Mutating a minibinder against NosL

The target is the bacterial nitrous oxide reductase accessory protein NosL.

Target sequence: MHIPSQLSDTSASIIDSVLRDAKKLHRTAQSKSYSSSLPILRRLLHQEVFRGLSLPALRSQSHLIQRKHILQLLALEANYTSWAQYRQAIINQPDQIHGFEQTSFAQLGYPNHWFSSLTEAQAFAKQHGGQVFAYANQGVVVPS

Starting binder sequence: MSKKERRKIREIKRLIRLVKRQRRELEDLVLPPRLKRFIRKQLNWWIKPLEHLKKRGPEGMSEERFKGIKRELKRYFRKVKKIARRYKRFLKRR

Predicted starting complex, target first:
């Protein structure tokens, strides 16, 4: 008997983030606000998640949009054919996405960061500069 | 309230609107999933101290400081959009 592949902590974290994004986009697609919903509806039509519908038709029937349609959209935008394929790719090789994320975190840097405590913010500012502000149980560092 | 304080309050309101716009724009970007969630959290946390300063009053903060905050918010989001463009290229090469 050999141990089957297991869902790693990294894969699980990435999948959870996709599912959370899908939940948020699903809610937004059904919003009465045109400025919020229309960009998402256009993405759904562009990726052909819904075929044979115009933008006004999809908007009038936005209650028919399900979480699975949003997951399909996200998978297509990530250059996969389905959520099942996208999820499997994350399980099989999470390091490609993880590596891009790590490089991107480095590019963003720490110009205006929130910290979980004032002490943490003060330590950051001592090492890297900036002005510390307290807010509730957190600290914020702003460049000088 | 003084004329200077009214100007600072207006600038705080403008900063809050800027961050809210950036949150909306973020949701339309194609980004690595965990990075997108991290950026969303950072933008949400920016709103809290600005709301606090609006309610408490902006004493201790100069107009120049608010201009600096605005520049940093814009610079940060320009980096976010650049990363999103790189990610789309990365996805196409796969």
């Amino acid at each position: 008997m050999h141990i089957p592949s297991q869902l790693s902590d990294t894969s699980a974290s990435i999948i959870d983030s996709v599912l959370r994004d899908a939940k948020k986009l699903h809610r937004t697609a059904q919003s009465k606000s045109y400025s919020s919903s229309l960009p998402i509806l256009r993405r759904l039509l562009h990726q052909e998640v819904f075929r044979g519908l115009s933008l006004p038709a999809l908007r009038s029937q936005s209650h028919l949009i399900q979480r699975k349609h949003i997951l399909q959209l996200l998978a297509l935008e990530a250059n996969y054919t389905s959520w099942a394929q996208y999820r499997q790719a994350i399980i099989n090789q999470p390091d490609q996405i993880h590596g891009f994320e790590q490089t991107s975190f480095a590019q963003l840097g720490y110009p205006n960061h929130w910290f979980s405590s004032l002490t943490e913010a003060q330590a950051f500012a001592k090492q890297h500069g900036g002005q510390v502000f307290a807010y509730a149980n957190q600290g914020v560092v702003v460049p000088s | 309230m003084s004329k200077k304080e009214r100007r600072k309050i207006r600038e705080i309101k403008r900063l809050i609107r800027l961050v809210k716009r950036q949150r909306r724009e973020l949701e339309d970007l194609v980004l690595p999933p965990r990075l997108k969630r991290f950026i969303r959290k950072q933008l949400n946390w920016w709103i809290k101290p600005l709301e606090h300063l609006k309610k408490r009053g902006p004493e201790g903060m100069s107009e120049e400081r608010f201009k600096g905050i605005k520049r940093e918010l814009k610079r940060y989001f320009r980096k976010v959009k650049k990363i999103a463009r790189r990610y789309k290229r990365f996805l196409k090469r796969r």

All structures and outcomes here are computed predictions, with no binding measurements behind them.

1. What does L35Y+R86K, in binder helices 2 and 3, do to the starting design? Prediction: it ranks far worse. Binder Leu35 originally rests against target Ser104 and Phe105, while binder Arg86 touches target Phe100 and hydrogen-bonds to Gln107. The variant has no reliable bound structure. Tyrosine may be too bulky, or lysine too short, but the effects cannot be separated. The starting sequence remains the working design.

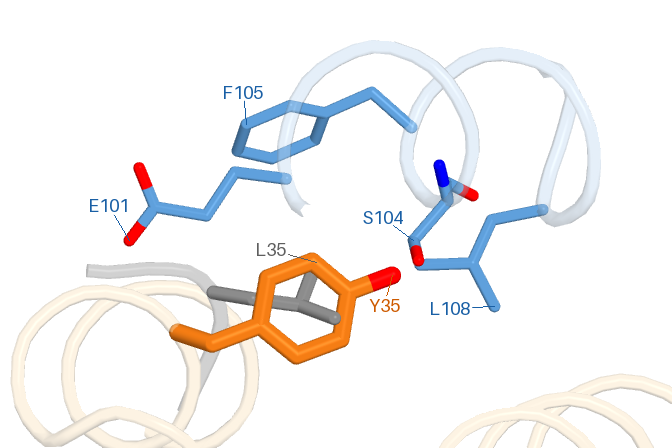
L35Y is shown near target Ser104 and Phe105, with the old side chain gray, the new one orange and target residues blue. In every panel, a dashed line is a polar contact in that particular model; only those that persist from model to model count as bonds in the text.

2. How does Y87T in helix 3 fare? Prediction: computed binding is much weaker, and the mutation is dropped. Binder Tyr87 lies against target Phe100, whereas the threonine variant cannot be placed with confidence. A short, polar side chain probably cannot replace the contact between two aromatic rings.

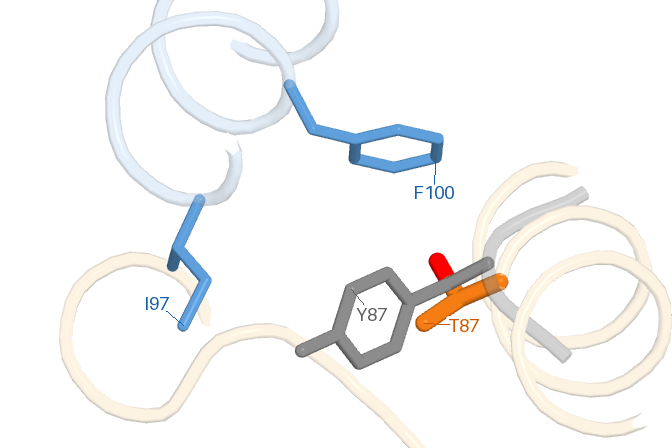
Y87T is shown beside target Ile97 and Phe100.

3. What follows from R37K+F38Y in helix 2? Prediction: the pair scores far below the working design. Beforehand, binder Arg37 touches target Arg20 despite their shared charge, and binder Phe38 meets target Phe105. Lysine keeps that charge, and tyrosine adds a hydroxyl to a nonpolar contact. No dependable complex emerges to show which matters, and neither is kept.

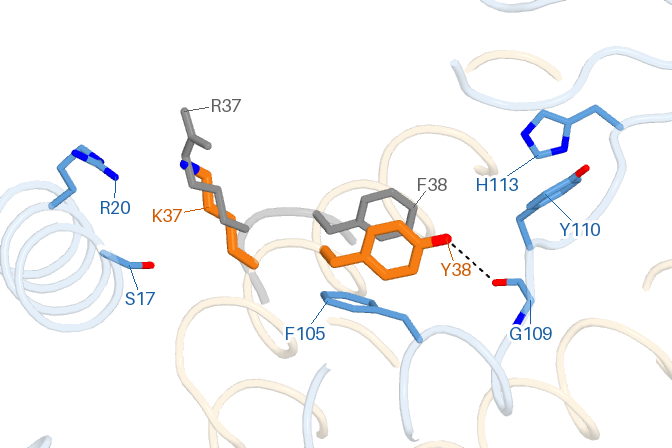
R37K+F38Y is shown with target Arg20, Phe105 and Tyr110.

4. Does I39M in helix 2 help or hurt? Prediction: it is computed to be unfavorable, so isoleucine stays. Both side chains contact target Leu108. Elsewhere, binder Arg86 gains a hydrogen bond to target Ser104, but binder Arg34 loses its backbone hydrogen bond to target Glu101, and binder Arg37 and Arg40 stop packing against target Arg20 and Lys24, respectively. Flexible methionine may seat the helix differently from branched isoleucine.

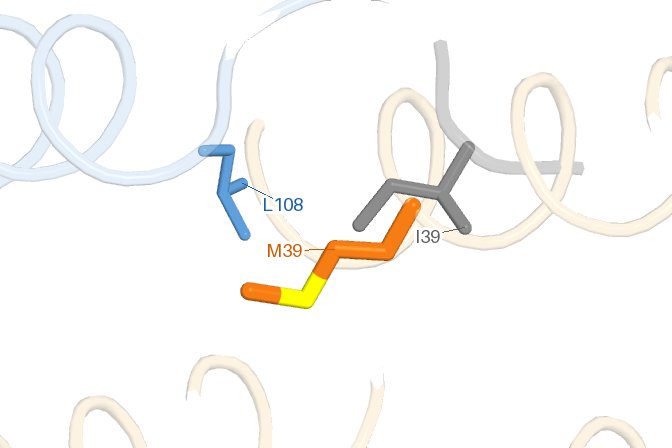
I39M is shown next to target Leu108.

5. What is the effect of I83Y in helix 3? Prediction: modelled affinity is much lower. Binder Ile83 nestles among target Ser104, Gln107 and Leu108, and with tyrosine there is no trustworthy binding arrangement. The space plausibly suits a compact hydrophobic side chain better than a large ring. The working design is unchanged.

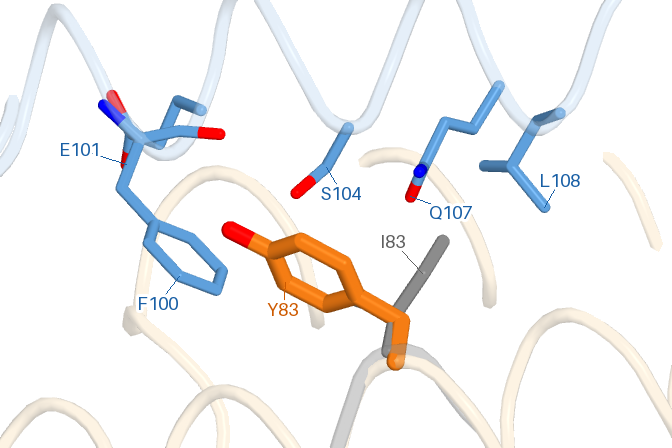
I83Y is shown among target Ser104, Gln107 and Leu108.

6. What about Q42S+I83Y, which adds a mutation in helix 2? Prediction: this also ranks far worse than the working design and is discarded. Binder Gln42 hydrogen-bonds to target His113, a distance serine may not span, although the variant's placement is too uncertain to tell. Since I83Y alone causes a large drop, this round says little about Q42S.

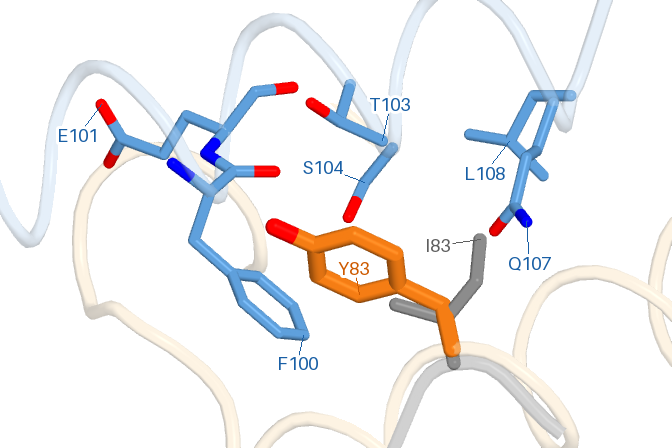
I83Y, from Q42S+I83Y, is shown with target Phe100, Ser104, Gln107 and Leu108.

7. Where does L91Y, at the end of helix 3, rank? Prediction: it scores far below the working design, which keeps leucine. Binder Leu91 touches target Ala78 and makes a backbone hydrogen bond with Asn79. The variant finds no convincing fit, perhaps because a ring is hard to accommodate so near the target's main chain.

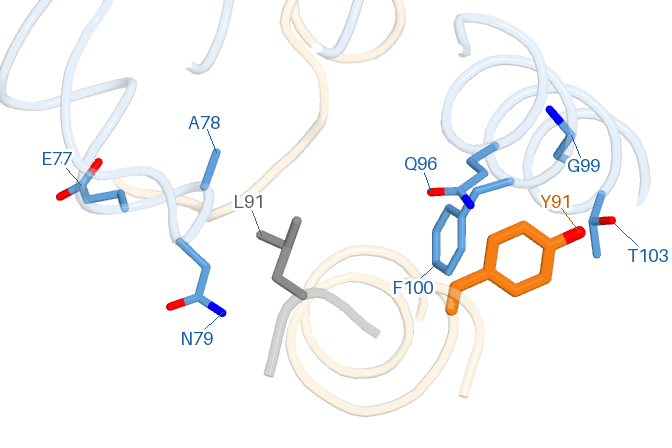
L91Y is shown near target Ala78, Asn79 and Gln96.

8. How does the binder respond to E72Y in helix 3? Prediction: expected binding is much weaker, so glutamate stays. Binder Glu72 sits against Asn112 in a target loop, while the variant's contacts are unresolved. That polar neighbor may suit glutamate better, but the contact does not explain so large a drop.

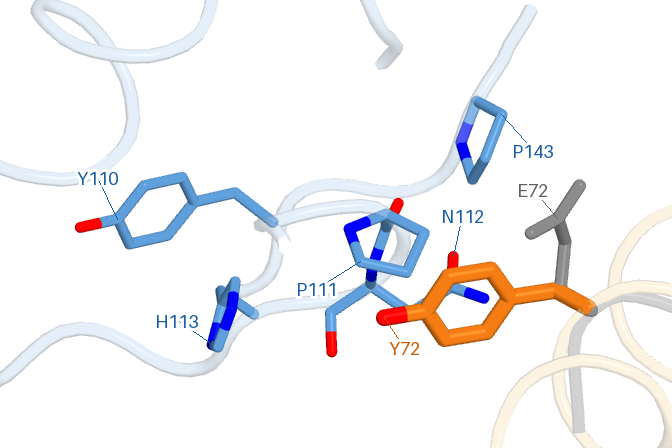
E72Y is shown with target Pro111, Asn112 and His113.

9. What does W45F+P49H in helix 2 do? Prediction: it ranks better and becomes the working design. Binder Trp45 has no consistent target contact, but Phe45 settles against target His113, Phe124, His128, Gly129, Val141 and Pro143. Where binder Pro49 touches target Trp114, His49 hydrogen-bonds to that residue's backbone and to target His113, and packs against His113 and Phe115. Binder His52, Arg86 and Phe90 gain contacts with target Phe115, Ser104 and Ile97, respectively, while binder Arg34 loses several. Better ring packing, new hydrogen bonds and removing a proline from a helix could all contribute, and this round cannot divide the credit.

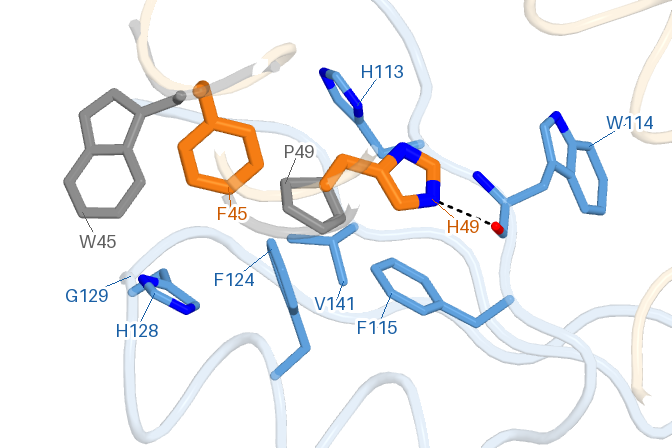
W45F+P49H is shown with target His113, Trp114, Phe115 and Phe124.

10. How does the charge reversal K79D in helix 3 turn out? Prediction: it is computed to be highly unfavorable and is not kept. Binder Lys79 hydrogen-bonds to the backbone of target Gln107, and the variant lacks a reliable bound structure. Aspartate is shorter and cannot donate a hydrogen bond to a backbone carbonyl, which may explain the loss.

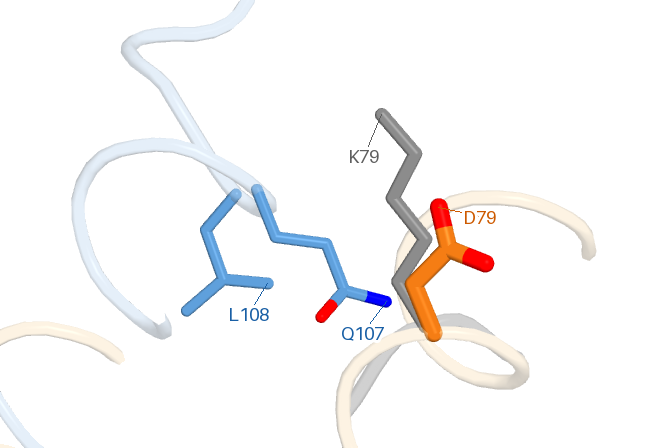
K79D is shown beside target Gln107 and Leu108.

11. What comes of E72R+I83T in helix 3? Prediction: computed affinity is far lower, and both mutations are dropped. Binder Glu72 now only grazes target Asn112, whereas binder Ile83 contacts target Phe100, Ser104, Gln107 and Leu108. The variant cannot be positioned with confidence. Smaller, polar threonine may fill that site poorly, though arginine could also be responsible.

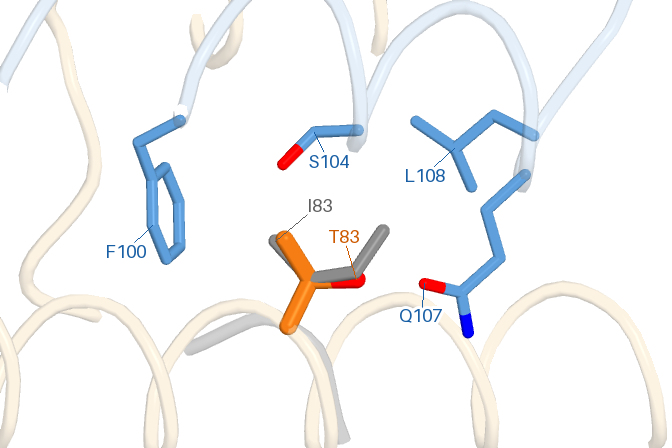
I83T, from E72R+I83T, is shown among target Phe100, Ser104, Gln107 and Leu108.

12. What happens when F45W restores tryptophan in helix 2? Prediction: the variant scores far below the working design, so Phe45 stays. Tryptophan reaches most of the same patch and adds target Gly130, but loses His113. Binder Lys48 picks up target Phe124, while binder Arg86 and Phe90 lose their links to target Ser104 and Ile97. This isolates the value of phenylalanine when binder His49 is present, and suggests that its smaller ring lets both helices seat better.

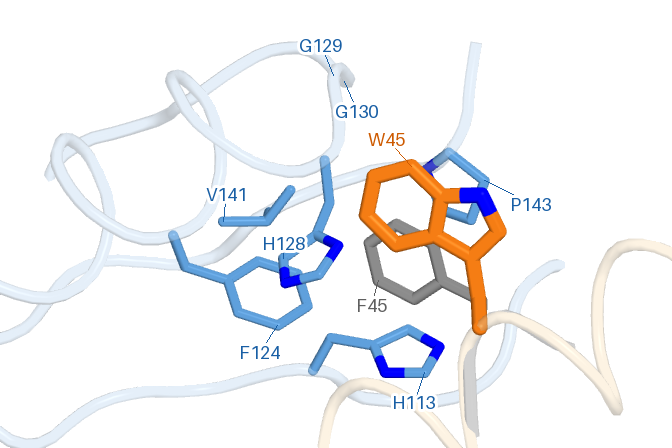
F45W is shown with target His113, Phe124, Gly130 and Val141.

13. Is H49L in helix 2 favorable or unfavorable? Prediction: modelled binding is weaker, and histidine is retained. Binder His49 hydrogen-bonds to target His113 and the Trp114 backbone, whereas leucine makes no lasting target contact. Binder Phe45 also loses target His128 and Gly129, and binder His52 loses packing against target Glu120. The site appears to reward a ring that can hydrogen-bond.

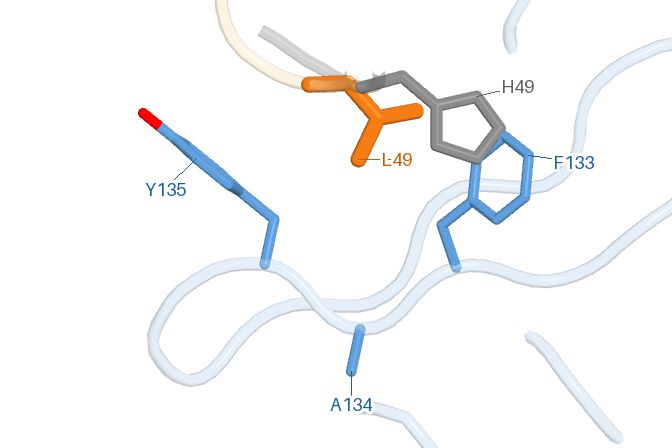
H49L is shown with target Phe133, Ala134 and Tyr135.

14. How does R34Y in helix 2 compare? Prediction: it ranks far worse and is set aside. Binder Arg34 only brushes target Glu101, while tyrosine packs against it, and binder Phe90 loses target Gln96. Removing a positive charge near glutamate may matter, but these small contact changes do not account for the size of the drop.

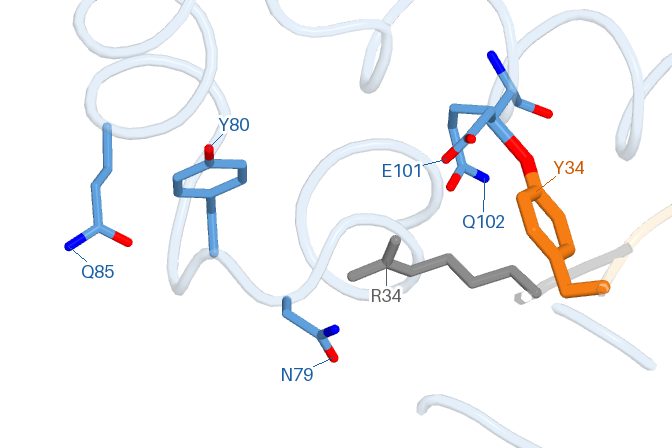
R34Y is shown near target Tyr80, Glu101 and Gln102.

15. What results from R34K+Q42F in helix 2? Prediction: expected affinity is much lower, leaving the working design as it is. Binder Arg34 lightly touches target Glu101, and binder Gln42 skims target Tyr110, Pro111 and Pro143. The variant yields no dependable complex. Lysine keeps the charge, so arginine's shape may matter, or phenylalanine may crowd the target loops.

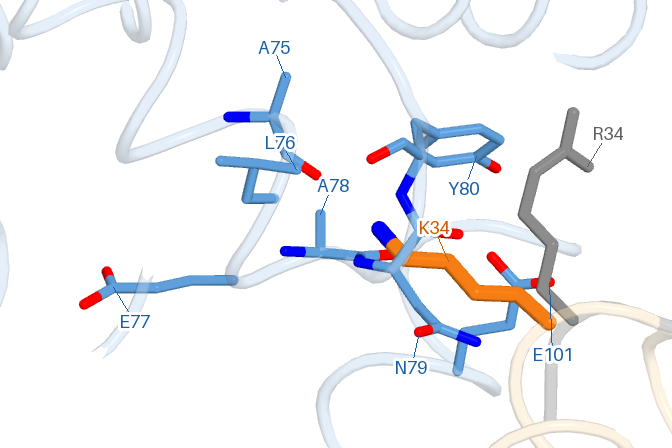
R34K, from R34K+Q42F, is shown near target Glu77, Asn79 and Glu101.

16. What does Y87F in helix 3 change? Prediction: computed binding is stronger, and the mutation is carried forward. Binder Tyr87 contacts target Phe100, while Phe87 also reaches target Ile14 and Ile97. The binder shifts, its Asp28 forming a salt bridge with target Lys24 and its Val30 meeting target Ser17 and Val18. Taken with Y87T, this suggests that the hydrophobic site needs the ring and prefers it without a hydroxyl.

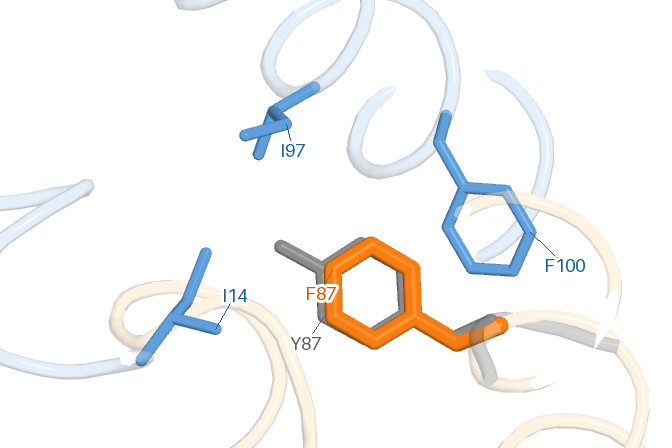
Y87F is shown among target Ile14, Ile97 and Phe100.

The best design overall carries W45F+P49H+Y87F. It ranks far better than the start, and its interface is predicted with confidence.

Final binder sequence: MSKKERRKIREIKRLIRLVKRQRRELEDLVLPPRLKRFIRKQLNFWIKHLEHLKKRGPEGMSEERFKGIKRELKRYFRKVKKIARRFKRFLKRR

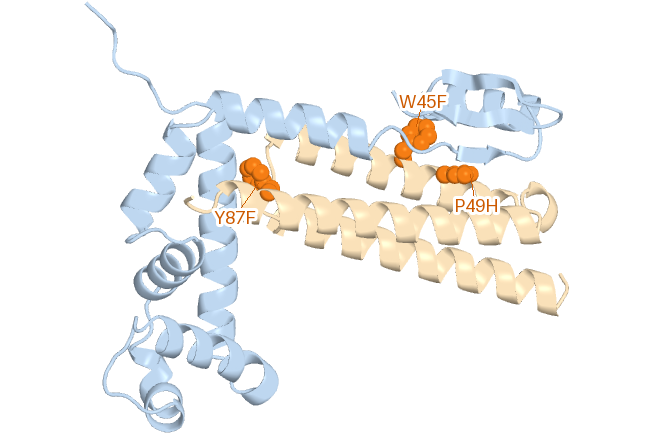
The final complex is shown with the target pale blue, the binder pale orange and the side chains of W45F+P49H+Y87F as orange spheres.

The predictions favor a binder that covers two regions of NosL. Around target His113, Phe115 and Phe124, they prefer phenylalanine at binder position 45 and a hydrogen-bonding histidine at 49. Along the target helix bearing Phe100 and Leu108, they prefer phenylalanine at binder position 87 and branched, nonpolar isoleucines at 39 and 83, with Leu35, Phe38 and Phe90 adding packing. Long, positive side chains at binder positions 79 and 86 supply hydrogen bonds to that helix, and binder Asp28 and Arg56 form salt bridges with target Lys24 and Glu120.

In the binder, the predictions argue against tyrosine at 34, 72, 83 or 91, methionine at 39, tryptophan at 45, leucine at 49, aspartate at 79 and threonine at 87. Extra bulk alone is not rewarded: they favor rings sized to the target's hydrophobic patches, and polar groups where a partner is within reach.